# Designing a nanobody against a response regulator

The target is a response regulator, or possibly one domain of it: MERKLTTFLAQDAQKQMNTLRHLVFHNILTLDSAQNTLTWWPEQKTIPLNEAQKRFFSCLLLRITSKRQIIATVWNESYPGISDNNYHQLLFQSRALLKRYGLPDGLLVTLPYHGVRLNEEKLMAITR

The starting nanobody binder, numbered sequentially: EVQLVESGGGLVQAGGSLRLSCVASGIIDKFALMAWYRQPPGNERDWVATILGRRPSYADSVKGRFTVSRDNAKNTLYLQMNSLEPEDTATYYCWDQENQIWGQGTLVTVSS

Predicted structure:
């Protein structure tokens, strides 16, 4: 039952992502889902994303924060066959990607026993 | 609790113009993304234009013909559509990312 709801919500989230061209956090971050890019506006840096990273950042910009829901959305085609290790690897790689492009540390906040979210307060503070 | 209501659709001849409005019933964050989409009859909803603050972006098919703008004092998003073509026939929807809501749509029909 819980697995069926997760799959339904993940398919709905993916459909929404495919319809929406842009997702943003204010004037600070822009994800372009057709070009697979994340733009960091304070320094006008455009970060190319692979498909998993694009889906991951889309989740965060849509405030999907549950690890299970993120896994099901990012790897919908293979869910429920995706391990927690795949999720942790994606999170690590996403943090490394942001650091490589010079974005501030701490933008991806681990929520113990739940998942991950954008650090919206830090993002707002940086632009002030 | 925020609702979006589109208006301004109608029947227009090819080459004509229309201005669509999307009025929000509550306060919209001026830094949040708002956008226009359209759904041609029997097809999926397609992206038309995005505005972030005052920065617009356009689909290639409407670039140079359509202009998106917002009036924050009136909580209204606009789409000025010029040089309309039959393939612009669709139901037009506005979308607000912050509240993740769609309007009900307004129908635009462009006759040849």
């Amino acid at each position: 039952m819980e697995r069926k709801l997760t799959t339904f919500l993940a398919q709905d989230a993916q459909k929404q992502m495919n319809t929406l061209r842009h997702l943003v956090f204010h004037n600070i971050l822009t994800l372009d889902s057709a070009q697979n890019t994340l733009t960091w506006w304070p320094e006008q840096k455009t970060i190319p994303l692979n498909e998993a990273q694009k889906r991951f950042f889309s989740c965060l910009l849509l405030r999907i924060t549950s690890k299970r829901q993120i896994i099901a959305t990012v790897w919908n085609e293979s869910y429920p066959g995706i391990s927690d290790n795949n999720y942790h690897q994606l999170l690590f790689q996403s943090r490394a990607l942001l650091k490589r492009y010079g974005l501030p540390d701490g933008l991806l906040v681990t929520l113990p026993y739940h998942g991950v979210r954008l650090n919206e307060e830090k993002l707002m503070a940086i632009t002030r | 609790e925020v609702q979006l209501v589109e208006s301004g659709g109608g029947l227009v001849q090819a080459g004509g113009s229309l201005r669509l409005s999307c009025v929000a019933s509550g306060i919209i964050d001026k830094f949040a993304l708002m956008a226009w989409y359209r759904q041609p009859p029997g097809n999926e909803r397609d992206w038309v234009a995005t505005i972030l603050g005052r920065r617009p972006s356009y689909a290639d098919s409407v670039k140079g013909r359509f202009t998106v703008s917002r009036d924050n004092a009136k909580n209204t998003l606009y789409l000025q559509m010029n040089s309309l073509e039959p393939e612009d026939t669709a139901t037009y929807y506005c979308w607000d990312q912050e509240n993740q809501i769609w309007g009900q749509g307004t129908l635009v029909t462009v006759s040849s």

All structures and binding effects here are computed, not measured, and may be mistaken.

## CDR1 and CDR2

Problem: If the binder carried L33I/L52I, would its predicted binding get stronger?

Solution: No, it would weaken greatly. In the parent, the best design so far, CDR1 Leu33 rests on target His22 and Val24, and CDR2 Leu52 on Val24. The mutant has no reliable pose. Isoleucine branches nearer the backbone and may fit poorly, but either substitution could be responsible.

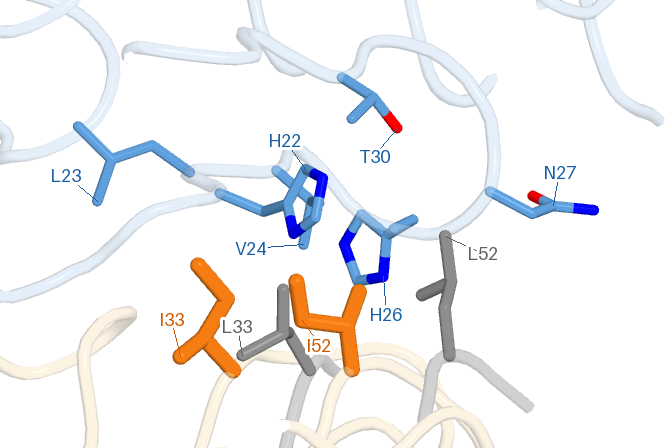
L33I/L52I near target His22 and Val24, with old side chains gray, new ones orange and target residues blue. These views use one predicted model apiece and draw its polar contacts as dashes; some don't hold up in repeat predictions, and the text doesn't count them.

Problem: Where does D29L/S57N land relative to the parent?

Solution: Far below it in predicted binding, with no dependable placement. Binder Asp29 hydrogen-bonds to target His26, which leucine's side chain cannot do, while Ser57 in CDR2 only grazes target His22. Their effects cannot be separated.

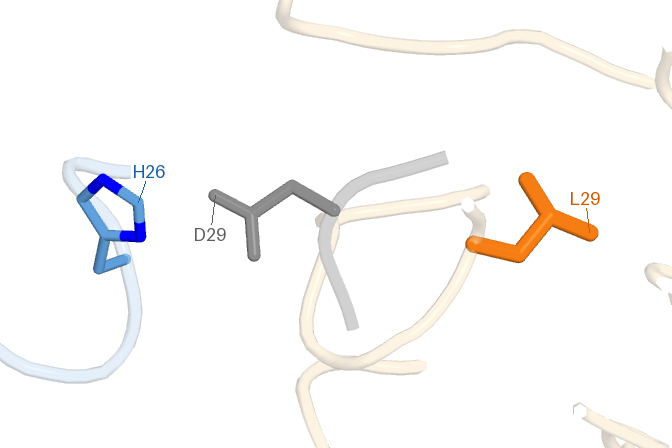
D29L near target His26, with the mutant laid onto the parent's pose.

Problem: Does L33F weaken or strengthen the modelled association?

Solution: It strengthens it greatly and becomes the parent. Binder Phe33 keeps leucine's partners, target His22 and Val24, and its flat ring probably covers them better. Framework Tyr37 gains a hydrogen bond to the backbone of target Arg21. Binder Asp29 loses its bond to His26, which therefore seems dispensable.

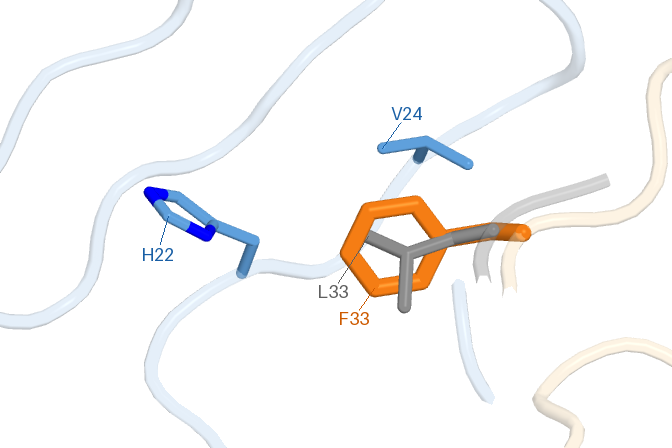
L33F beside target His22 and Val24.

Problem: Should I expect T50S to boost binding?

Solution: Yes, a boost is predicted, and this mutant is the new parent. CDR2 Thr50 hydrogen-bonds to target His22, whereas serine, a methyl group smaller, only brushes it. The contacts do not explain the gain.

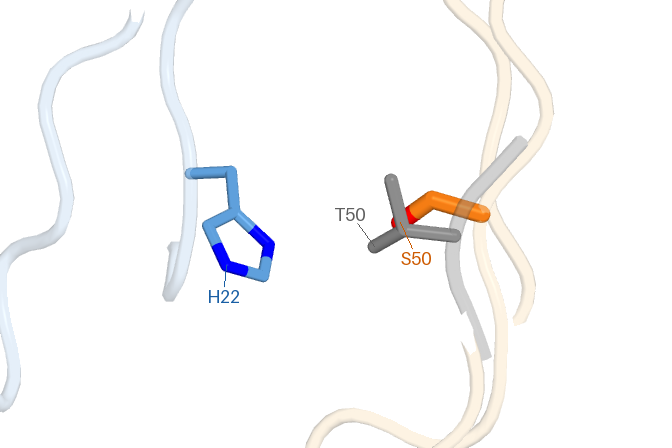
T50S beside target His22.

Problem: Does F33M raise, lower or preserve predicted binding?

Solution: It lowers it sharply. Binder Met33 still lies against target His22 and Val24, and binder Leu52 gains contact with Val24. Reaching the same partners seems insufficient: a flexible chain may cover them less well than a rigid ring.

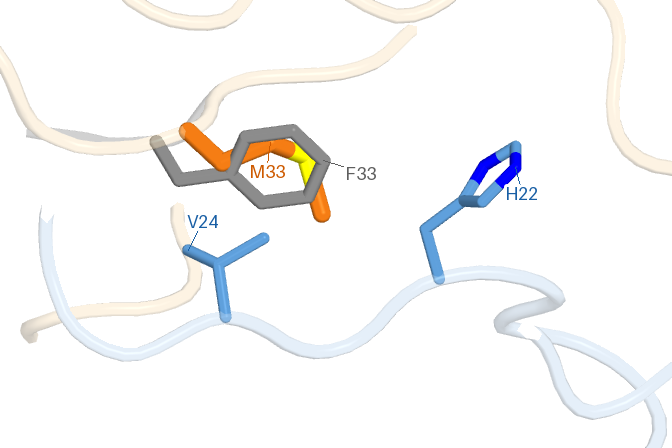
F33M beside target His22 and Val24.

## CDR3 and the His22–Val24 patch

Problem: In which direction does Q97K/E98Q move predicted binding?

Solution: Steeply downward, leaving no trustworthy pose. In CDR3, Gln97 contacts target Leu23 and hydrogen-bonds to the backbone of Val24 and Leu61, while Glu98 forms a salt bridge with target Arg63. Lysine cannot reproduce an amide's bonding, and glutamine lacks the bridge's charge, so either could hurt.

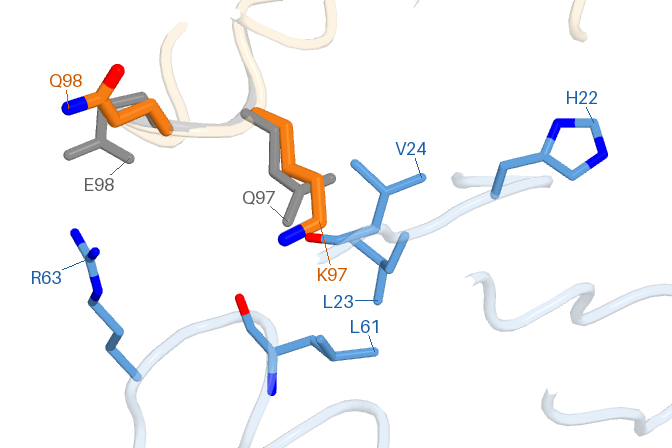
Q97K/E98Q near target Val24, Leu61 and Arg63, laid onto the parent's pose.

Problem: If the binder carried F33E, would its modelled binding get stronger?

Solution: No, it would be far weaker, with no clear binding position. Replacing binder Phe33 removes the ring from target His22 and Val24, and burying a charge against valine is probably costly.

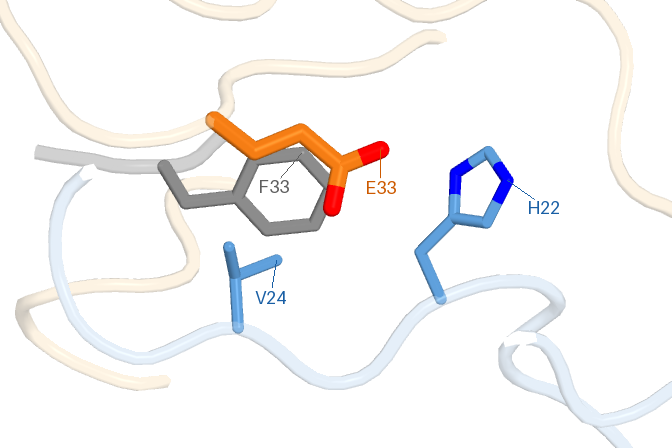
F33E near target His22 and Val24.

Problem: Where does W95I land relative to the parent?

Solution: Far below it in the predictions, without a reliable pose. CDR3 Trp95 spans target Gln16 and Leu20. Isoleucine is also hydrophobic but much smaller, suggesting that the broad ring matters.

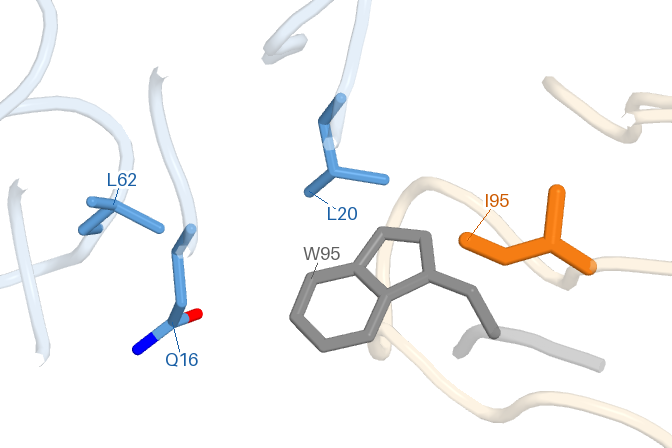
W95I near target Gln16, Leu20 and Leu62.

Problem: Does F33Y/Q100E weaken or strengthen the computed association?

Solution: It weakens it greatly, and the placement becomes uncertain. Tyrosine adds a hydroxyl to the binder's ring on target His22 and Val24. CDR3 Gln100 leans on target Leu62 and hydrogen-bonds to its backbone, a role that glutamate, unable to donate a side-chain bond, may not fill. Neither substitution is isolated.

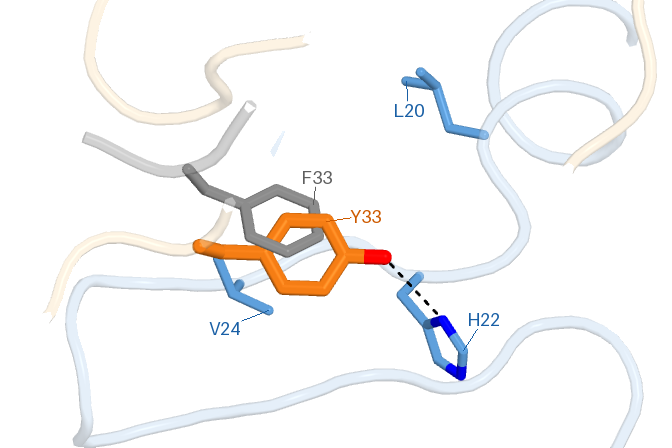
F33Y near target Leu20, His22 and Val24.

Problem: Should I expect W95I/Q97F to boost binding?

Solution: No, expect a large decline and no dependable pose. Binder Trp95's cover over target Gln16 and Leu20 is removed, as is the Gln97 amide beside the backbone of target Val24 and Leu61. W95I is damaging alone, so we learn only that phenylalanine does not rescue it.

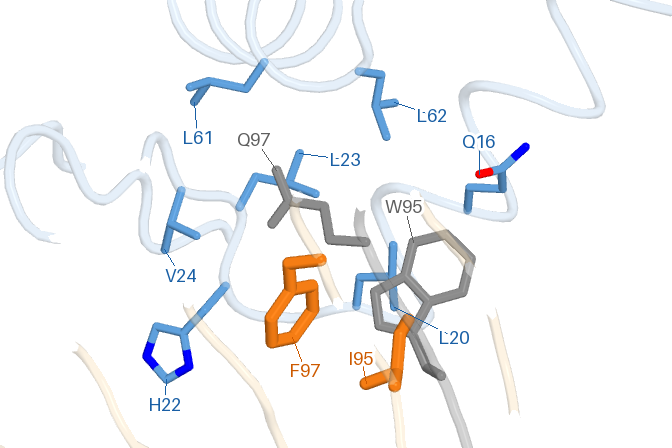
W95I/Q97F near target Gln16, Leu20, Val24 and Leu61.

Problem: Does E98I raise, lower or preserve predicted binding?

Solution: It lowers it greatly. Binder Glu98's salt bridge with target Arg63 gives way to a glancing touch. Binder Tyr37 also loses its bond to target Arg21, and Trp95 its contact with Gln16. The charge pair may steady the wider interface.

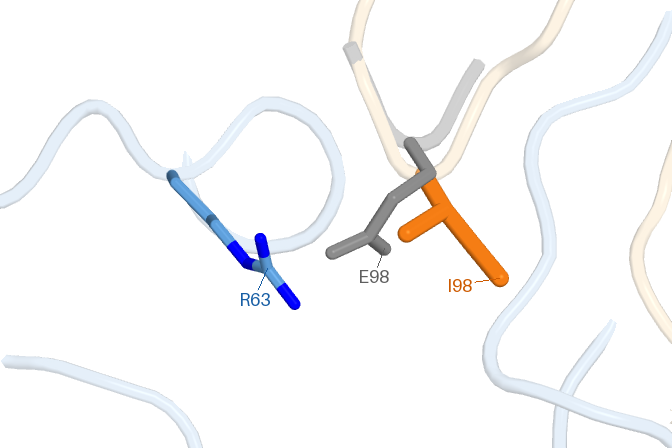
E98I beside target Arg63.

## The loops around target His22 and His26

Problem: In which direction does S50G move predicted binding?

Solution: Downward. Binder Ser50 touches target His22 lightly, but glycine makes no lasting contact, and binder Trp95 loses target Gln16. A small side chain may help fill this space or restrain CDR2.

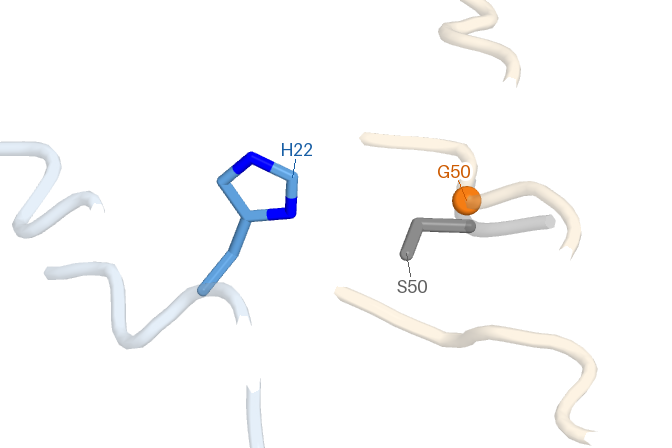
S50G near target His22.

Problem: If the binder carried F33Y/W95Q, would its predicted binding get stronger?

Solution: No, it would weaken greatly. Binder Tyr33 keeps the packing on target His22 and Val24 and adds a hydrogen bond to His22, but Gln95 loses target Gln16 and scarcely reaches Leu20.

Elsewhere, binder Phe31 gains target Asn27, Leu52 trades His26 for Trp41, and Arg55 also meets Trp41. Binder Arg45 loses target Thr19, and Gln100 its bond to Leu62. Given W95I, the missing tryptophan is a plausible cause, though tyrosine may contribute.

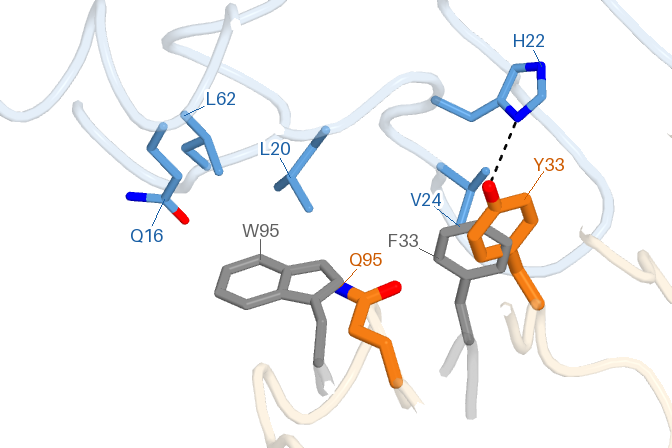
F33Y/W95Q near target Gln16, Leu20, His22 and Val24.

Problem: Where does A32P/L52I land relative to the parent?

Solution: Above it in predicted binding, so both substitutions carry forward. Binder Leu52 lies against target His26 and Asn27, whereas Ile52 settles on His22 and Val24. Binder Ser50 gains a hydrogen bond to His22, and Arg55 contacts target Trp41.

Neither alanine nor proline at binder position 32 steadily touches the target, though proline may stiffen CDR1. Credit cannot be divided, but L52I, harmful in combination with L33I, is evidently acceptable in this setting.

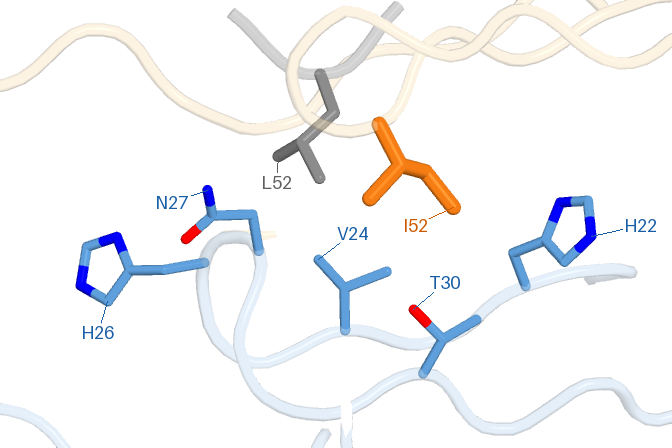
L52I near target His22, Val24, His26 and Asn27.

Problem: Does G53N/Q97E weaken or strengthen the modelled association?

Solution: It weakens it severely, with no convincing pose. CDR2 Gly53 skims target Asn27, and a side chain could strain the loop. Binder Gln97 packs against target Leu23 and Val24 and bonds to the backbone of Val24 and Leu61, where glutamate would lack the amide's donor. Either could explain the drop.

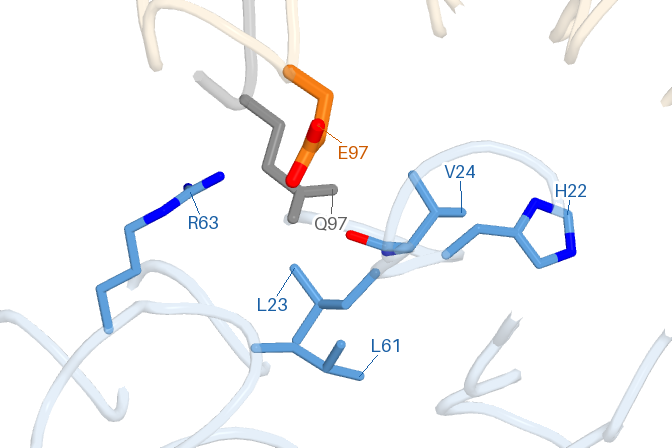
Q97E near target Leu23, Val24 and Leu61.

Problem: Should I expect K30N to boost binding?

Solution: No, expect about the same binding, and the parent stays. CDR1 Lys30 only grazes target His26, and asparagine makes no persistent contact, so little seems to be at stake.

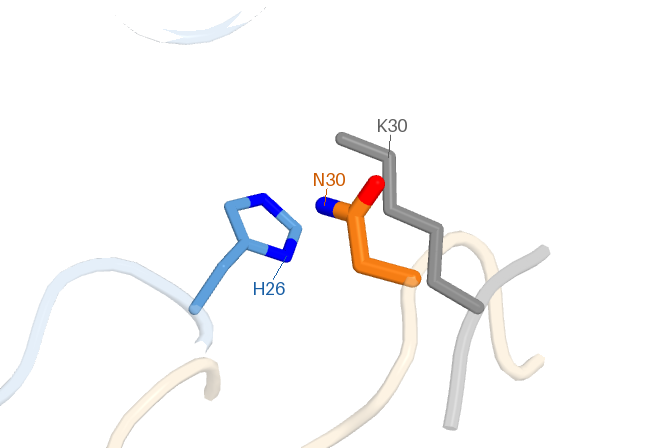
K30N near target His26.

Problem: Does S50Y raise, lower or preserve predicted binding?

Solution: It lowers it greatly, and no reliable pose emerges. Binder Ser50 hydrogen-bonds to target His22, and tyrosine is probably too bulky for that space.

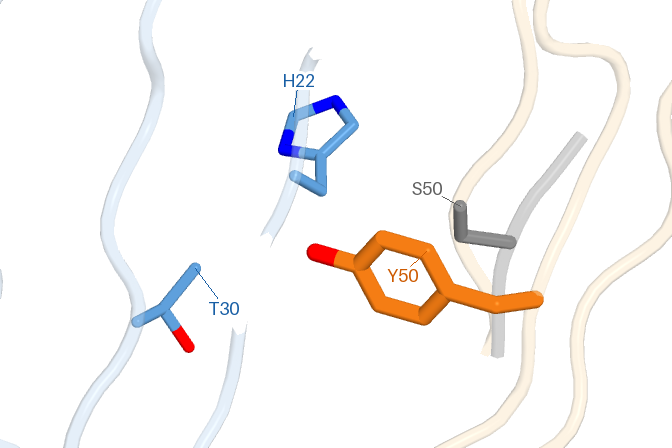
S50Y near target His22 and Thr30.

## The whole interface

The best design carries A32P/L33F/T50S/L52I and is predicted to bind far better than the start, with a confidently modelled interface: EVQLVESGGGLVQAGGSLRLSCVASGIIDKFPFMAWYRQPPGNERDWVASIIGRRPSYADSVKGRFTVSRDNAKNTLYLQMNSLEPEDTATYYCWDQENQIWGQGTLVTVSS

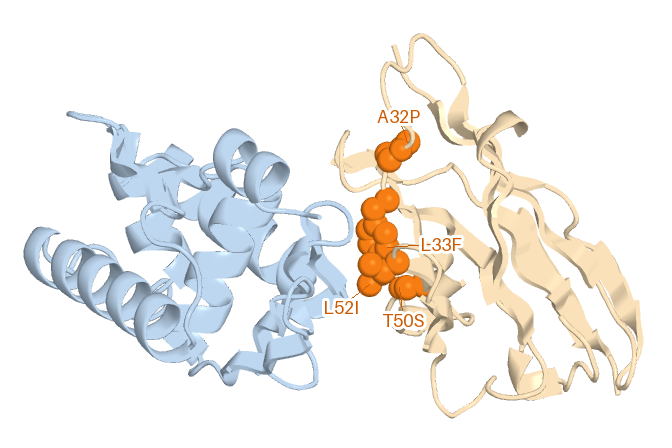
The final complex, with the target pale blue, the binder pale orange and side chains that differ from the start as orange spheres.

On target His22 and Val24, the predictions favor phenylalanine at binder position 33 over leucine, methionine or glutamate. Tyrosine, tried only in pairs, brings no improvement. Position 50 suits a small polar side chain, with serine ahead of threonine, glycine and tyrosine. Ile52 joins this patch and is favored together with Pro32.

In CDR3, the predictions favor a large aromatic Trp95 over target Gln16 and Leu20, and an acidic Glu98 opposite target Arg63. The amides of Gln97 and Gln100 appear suited to the target backbone at Val24, Leu61 and Leu62, though both are tested only in pairs. Binder Tyr37, Arg45, Trp47, Arg55 and Trp102 complete the contact with target Thr19 through His22 and Trp41, but are never varied.

The modelled changes to avoid are shrinking Trp95, removing Glu98's charge, replacing the Phe33 ring with a flexible or acidic chain, and either enlarging Ser50 or removing its side chain.